Side-chain swaps in an antibody against a cystatin domain-containing protein

The target is a cystatin domain-containing protein from Tetrapoda.

Target sequence: MMTCGGLGGSQTADSEVQGICDQMKGEFLKQSGVNASVFKAIEYKTQVVAGTNYFIKVHLGGDKYAHIRVYQSLPHAGSKLRLDRFQVDKTKDDKVDHF

Starting antibody Fv, numbered sequentially along each chain: VH: EVQLVESGGGLVQPGGSLRLSCAASGFTFSDSLFNWVRQAPGKGLEWVGEIDAEPNGYTTHYAESVKGRFTISRDDSKNSLYLQMNSLKTEDTAVYYCARDPTWVPDPSDSTYREFPWGQGTTVTVSS VL: DIVMTQTPLSLSVTPGQPASISCKSSQSKNPKLFSLYLNWVLQKPGQSPQRLIYEASNRASGVPDRFSGSGSGTDFTLKISRVEAEDVGVYYCMQQYYPITFGQGTKLEIK

This is the structural model for those sequences.
Amino acid sequence: MMTCGGLGGSQTADSEVQGICDQMKGEFLKQSGVNASVFKAIEYKTQVVAGTNYFIKVHLGGDKYAHIRVYQSLPHAGSKLRLDRFQVDKTKDDKVDHF
Amino acid sequence: EVQLVESGGGLVQPGGSLRLSCAASGFTFSDSLFNWVRQAPGKGLEWVGEIDAEPNGYTTHYAESVKGRFTISRDDSKNSLYLQMNSLKTEDTAVYYCARDPTWVPDPSDSTYREFPWGQGTTVTVSS
Amino acid sequence: DIVMTQTPLSLSVTPGQPASISCKSSQSKNPKLFSLYLNWVLQKPGQSPQRLIYEASNRASGVPDRFSGSGSGTDFTLKISRVEAEDVGVYYCMQQYYPITFGQGTKLEIK
């Protein structure tokens, strides 16, 4: 298991991060206009900002990938998700980073 | 650069009221969650409460020990945070600090979002 | 409220020797996320608190590399590889995933 909270090192996605992706999928597809046969979280990085920014590499099917940025508010603020940014036309070899 | 300055402390009798201010500069005030933290003489740090930023509805939360007596507010046009303290008790005697935490970072390369600045503190003494 | 328990509460160290401070939380839910909100704070005599470590293991700007943080879940550790006279003060662990709580503090003194 990769260490979380390091110098921003990437981590392999888990069921919690996949759940975040599932909630953001509709909005992402609508805004980006891409077609996706799957929507699988591959890896991610985090950033603490009175809440958590997630930067998630998402497999869209075949050789297609995207990176998405999702903010999650703190638990006592409701743990609400917001899709803030994304980058399309990413590849299997593109490492996710903060953007 | 990033600066927080508390003011308004002083001597007050039990049951009295006092209003503290925190003036901020060097960052986007409206993007930040703010905390009040206090330290009684010879004691450790104790969280007092928070006020969230506009995107999260300016909601407030308080430590149980101050709930109902203290109110946190902010004026984003003046880059100022406030703590209204009512029904003061001797156990409220402390140095009060304000501290900043951003809730949104438009430029992730902006190093100021990693700062968790504290002010210098303002002293409140509640005694007969 | 999340209780943060520090040990020891007081530490007297010969200059040049290592020091280690433990911090344990009462809460283990969301261990990956919780660890991202674990900080170490130093208050030097007569000064405001200052953050040393954020996200459990990252040194804040200007913090010497003799300071290191580690841990995850509910157990966290701050280590100083070689204590210097300027390291005197009170060290707090602080979580901010939930409404902020601090450990009791560990007073570090030079022998």

All structures and outcomes here are computed predictions, and none has been tested experimentally.

Round 1. Light-chain L36Y/Y97F alters a CDR-L1 leucine resting on target T46 and a CDR-L3 tyrosine against target P75. Predicted affinity decreases sharply, so the starting design remains the template, the best design so far. The variant cannot be placed reliably on the target, leaving the cause unclear.

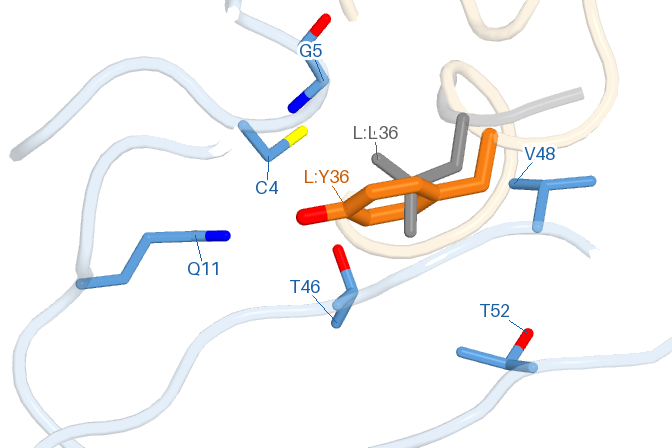
Light-chain L36Y is overlaid on the earlier pose near target T46 and V48, with the old side chain gray, the new one orange and target residues blue. Here and below, any dashes link polar atoms that lie close in one sampled model; some don't hold up in repeat predictions, and the text doesn't count them.

Round 2. Light-chain K32R replaces a CDR-L1 lysine that forms a salt bridge with target D14. The swap is predicted to be neutral and is not kept. Arginine pairs with target E16 instead, so one charge pair probably substitutes for another.

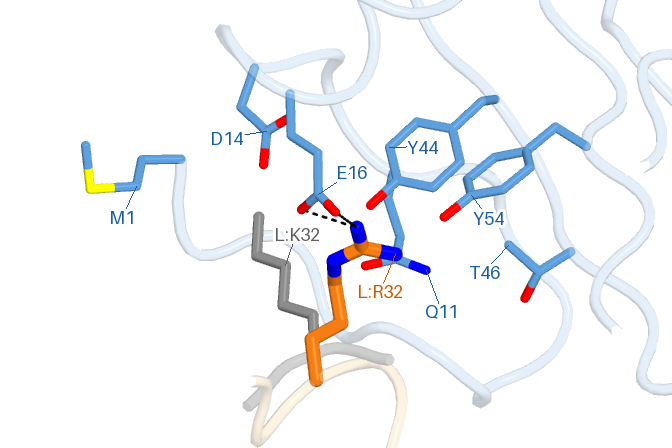
Light-chain K32R is shown with target D14 and E16.

Round 3. Heavy-chain D101I/Y113N changes two CDR-H3 residues: the aspartate lies against target A50, and the tyrosine against Q47 and V49. Computed binding goes down steeply, and the template stands. With no dependable pose, neither swap can be singled out.

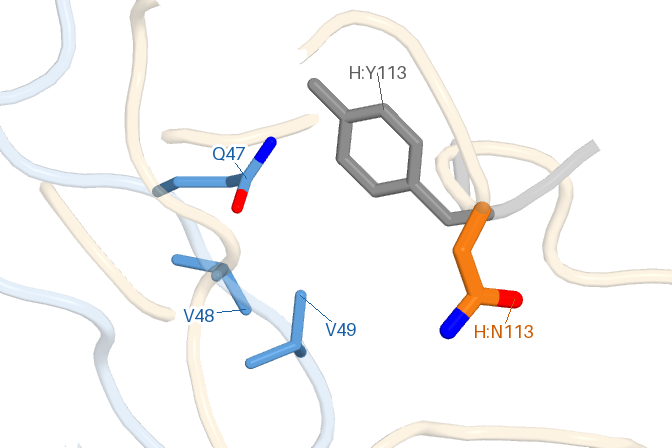
Heavy-chain Y113N is overlaid on the earlier pose beside target Q47, V48 and V49.

Round 4. Heavy-chain P102A/T103S trims two CDR-H3 neighbors at target A50, where the proline makes a backbone-to-backbone hydrogen bond and the threonine supplies packing. The pair is predicted to boost binding greatly and enters the template. A102 keeps the bond and adds contact with target V49, while S103 only grazes the surface. Heavy-chain V105 also gains target Q47, and light-chain Y97 gains target L74. Smaller residues may let the loop settle more closely, though their separate shares are unknown.

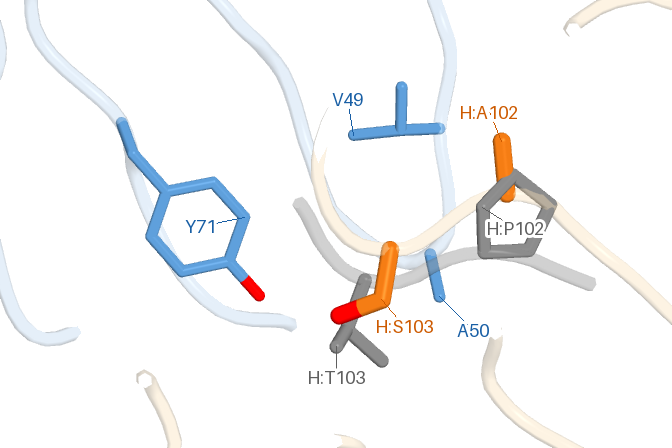
Heavy-chain P102A/T103S is shown with target V49, A50 and Y71.

Round 5. Heavy-chain N56Y/Y113L replaces a CDR-H2 asparagine hydrogen-bonded to target Y71 and R82, along with the tyrosine on target Q47. The variant is far inferior by the score and is dropped. Y56 lies against target A50 and Y71 without those bonds, and L113 hardly reaches Q47. The pose shifts and heavy-chain A102 loses its backbone bond, perhaps because a ring is too bulky for the asparagine's place.

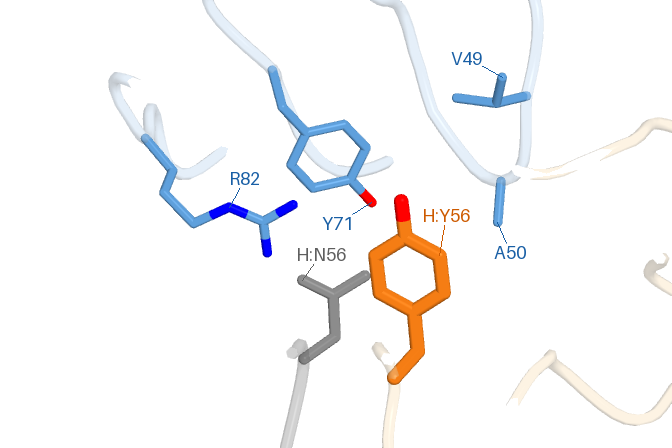
Heavy-chain N56Y is shown with target A50, Y71 and R82.

Round 6. Heavy-chain A102F/W104Y changes the alanine at target V49 and A50 and a CDR-H3 tryptophan lying on target R69 and D84. Predicted affinity decreases greatly, so neither swap is kept. In a shifted pose, F102 meets target V48 and V49, while Y104 moves to A50 and Y71. Crowding by the phenylalanine is a plausible cause, but the pair does not isolate it.

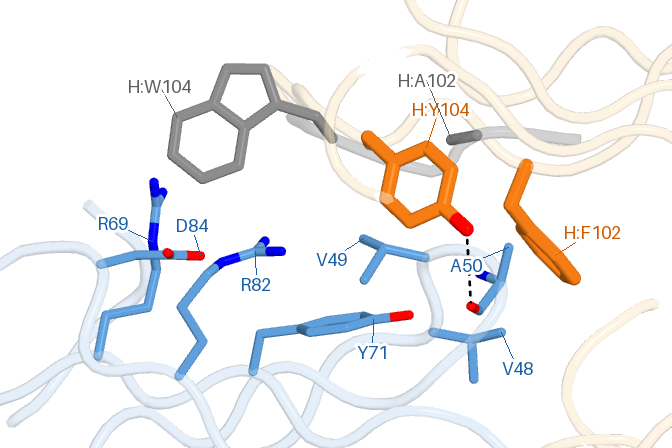
Heavy-chain A102F/W104Y is shown with target V49, A50, R69, Y71 and D84.

Round 7. Heavy-chain L33I, at a CDR-H1 contact with target A50, accompanies light-chain Y37S. This CDR-L1 tyrosine nestles against target V48, G51 and L74 and hydrogen-bonds to G51 and T52. The combination is predicted to be strongly deleterious and is discarded. No reliable pose emerges, but serine is probably too short to replace the tyrosine's contacts.

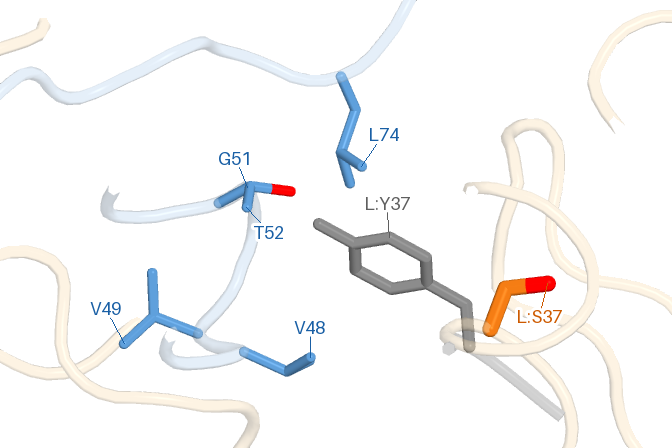
Light-chain Y37S is overlaid on the earlier pose near target V48, G51, T52 and L74.

Round 8. Heavy-chain P55I replaces a CDR-H2 proline whose backbone hydrogen-bonds to target R82. Computed binding goes up, and this variant becomes the template. Isoleucine packs against R82 in place of that bond, suggesting that nonpolar contact with the long arginine side chain is worth more here.

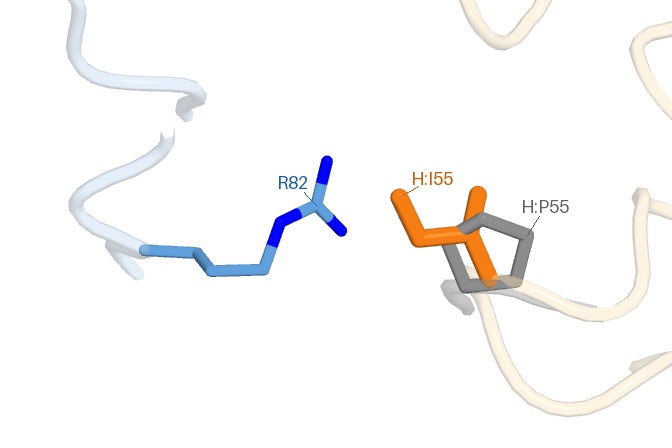
Heavy-chain P55I is shown with target R82.

Round 9. Light-chain Y37L, on its own, replaces the tyrosine that contacts target V48, G51, T52 and L74. It is predicted to diminish binding severely and is not kept. Leucine retains only L74, and light-chain Y97 and Y98 lose contact with target L74 and P75, respectively. A purely nonpolar side chain cannot hydrogen-bond to the target backbone, which likely explains much of the loss.

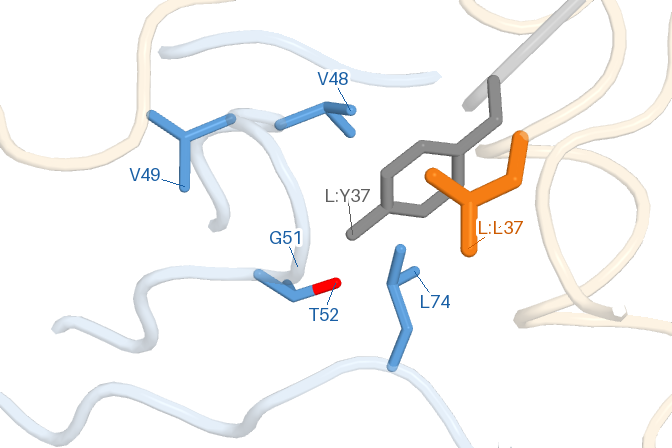
Light-chain Y37L is shown with target V48, G51, T52 and L74.

Round 10. Heavy-chain D101I/P108F changes the aspartate, now only brushing target V49 and A50, and a CDR-H3 proline seated on target H98 and F99. By the score, the result is far inferior to the template, which stays. I101 finds no steady partner, and F108 touches target Q47 and H98. Heavy-chain A102 loses its backbone bond and W104 its packing, so the added bulk may distort the loop.

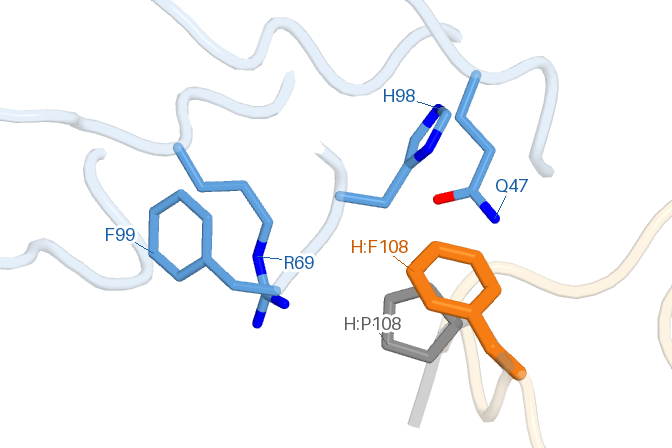
Heavy-chain P108F is shown with target Q47, H98 and F99.

Round 11. Heavy-chain D101R/W104Y replaces the same aspartate near target V49 and A50, plus the tryptophan on target R69 and D84. Predicted affinity increases, and both swaps join the template. R101 hydrogen-bonds to the target V49 backbone and rests on A50, whereas Y104 makes only glancing contacts. Arginine's reach is a likely source of the gain, although neither swap is tested alone.

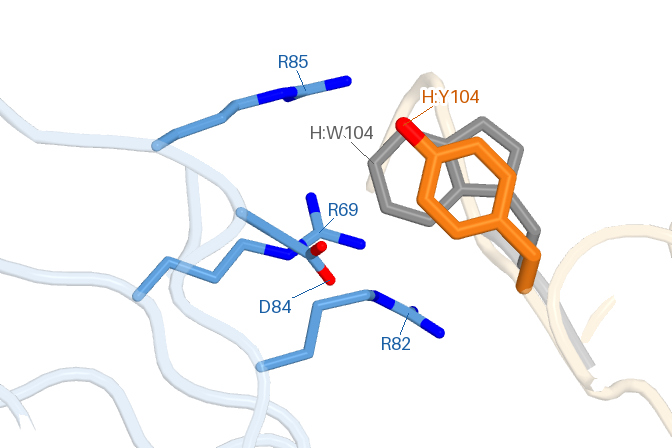
Heavy-chain W104Y is shown with target R69, R82, D84 and R85.

Round 12. Light-chain L33G/E55L alters a CDR-L1 leucine skimming target E16, T52 and Y54, and a CDR-L2 glutamate against target V48. Computed binding goes down sharply, leaving the template unchanged. The pose is too uncertain for contacts to explain this, though glycine may loosen CDR-L1.

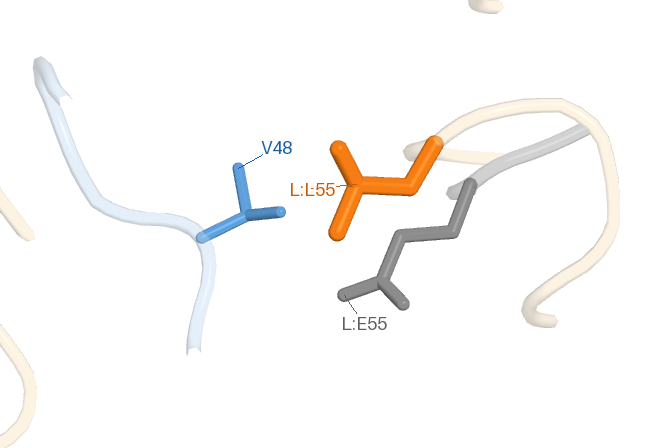
Light-chain E55L is overlaid on the earlier pose beside target V48.

Round 13. Heavy-chain Y113N and light-chain Y37Q remove two rings, the first on target Q47 and the second among target V48, G51, T52 and L74. Predicted affinity is about unchanged, and the template keeps both tyrosines. N113 scarcely meets Q47, but Q37 hydrogen-bonds to the target backbone at V49 and G51, and light-chain L33 gains contact with target T52. Glutamine seems to combine the reach that serine lacks with the polarity that leucine lacks.

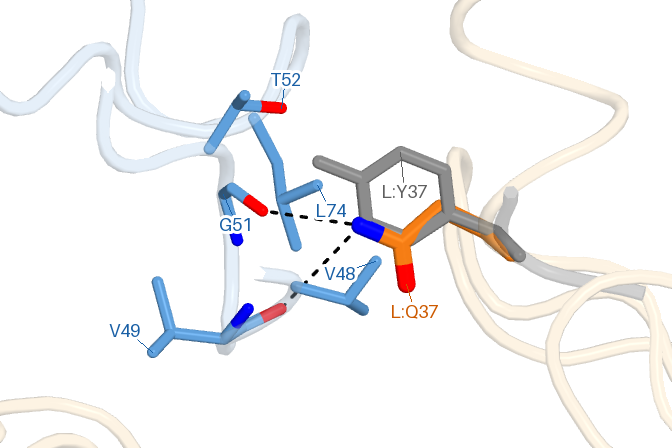
Light-chain Y37Q is shown with target V49, G51 and T52.

Round 14. Heavy-chain Y104F/P108N changes the tyrosine loosely adjoining target R69, R82, D84 and R85, and the proline on target H98 and F99. The pair is predicted to be neutral and is set aside. F104 stays peripheral, while N108 keeps target H98 and hydrogen-bonds to Q47 and the F99 backbone. These bonds may offset the lost proline packing, and the tyrosine's hydroxyl appears dispensable.

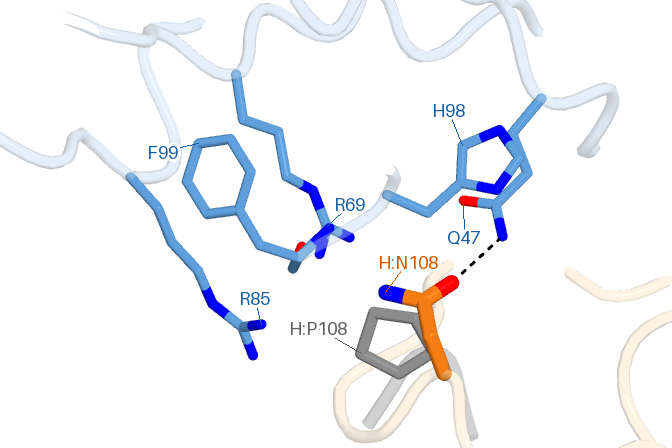
Heavy-chain P108N is shown with target Q47, H98 and F99.

Round 15. Heavy-chain A102P/Y113E restores proline at the backbone bond to target A50 and replaces the tyrosine on target Q47. This is predicted to be deleterious, so the template holds. The backbone bond survives, but E113 has no lasting target contact. Lost packing, an unpaired charge or proline's stiffness could each contribute.

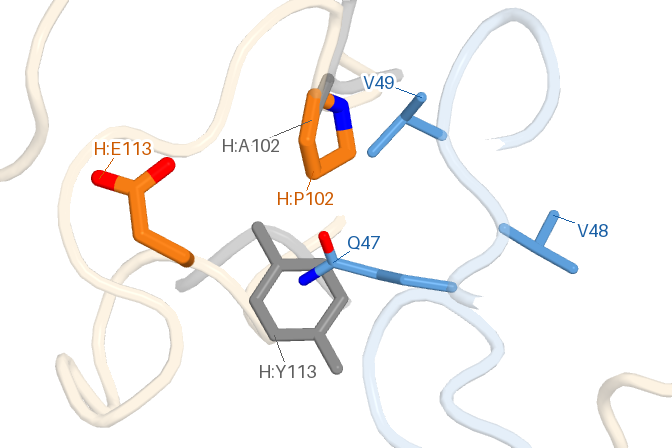
Heavy-chain A102P/Y113E is shown with target Q47, V48 and V49.

Round 16. Heavy-chain V105Y enlarges a CDR-H3 valine that touches target Q47 and hydrogen-bonds through its backbone to target R69. The variant is inferior by the score and is not adopted. Tyrosine keeps both interactions and adds packing against target F55 and R69, but heavy-chain P108 loses target H98 and light-chain K32 loses its bond to target Y44. Accommodating the ring apparently costs more than it gains.

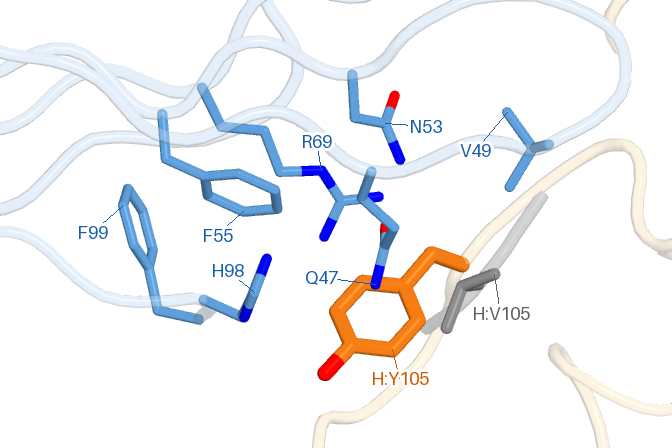
Heavy-chain V105Y is shown with target Q47, F55, R69 and H98.

The best design overall is the template from round 11, carrying heavy-chain P55I/D101R/P102A/T103S/W104Y and an unchanged light chain. It is far superior to the start by the score, and its interface is predicted with confidence.

Final sequence: VH: EVQLVESGGGLVQPGGSLRLSCAASGFTFSDSLFNWVRQAPGKGLEWVGEIDAEINGYTTHYAESVKGRFTISRDDSKNSLYLQMNSLKTEDTAVYYCARRASYVPDPSDSTYREFPWGQGTTVTVSS VL: DIVMTQTPLSLSVTPGQPASISCKSSQSKNPKLFSLYLNWVLQKPGQSPQRLIYEASNRASGVPDRFSGSGSGTDFTLKISRVEAEDVGVYYCMQQYYPITFGQGTKLEIK

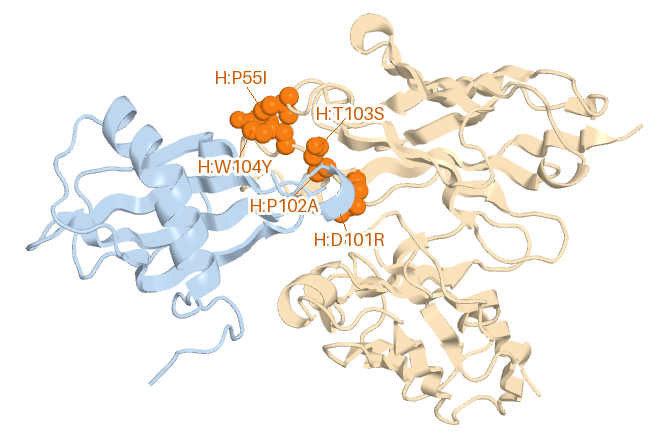
The whole final complex shows the target in pale blue and the binder in pale orange, with side chains that differ from the start as orange spheres.

The predictions favor a binder that holds target Q47 to T52 with close packing and hydrogen bonds to its backbone. Light-chain position 37 calls for a long side chain able to hydrogen-bond, either tyrosine or apparently glutamine. In the heavy chain, the favored arrangement is arginine at 101 followed by small residues at 102 and 103, though this evidence comes from paired swaps.

Around that core, the predictions favor nonpolar heavy-chain I55 on target R82, compact polar N56 at target Y71 and R82, and modestly sized V105 and P108 toward target Q47, H98 and F99. The best design also retains CDR-L3 packing along target L74 to H76, and a positive charge at light-chain 32 near target D14. Heavy-chain 104 appears to accept several aromatic residues. Avoid short or purely nonpolar residues at light-chain 37, and be wary of large rings at heavy-chain 56, 102, 105 and 108, where new local contacts come with losses elsewhere and lower predicted affinity.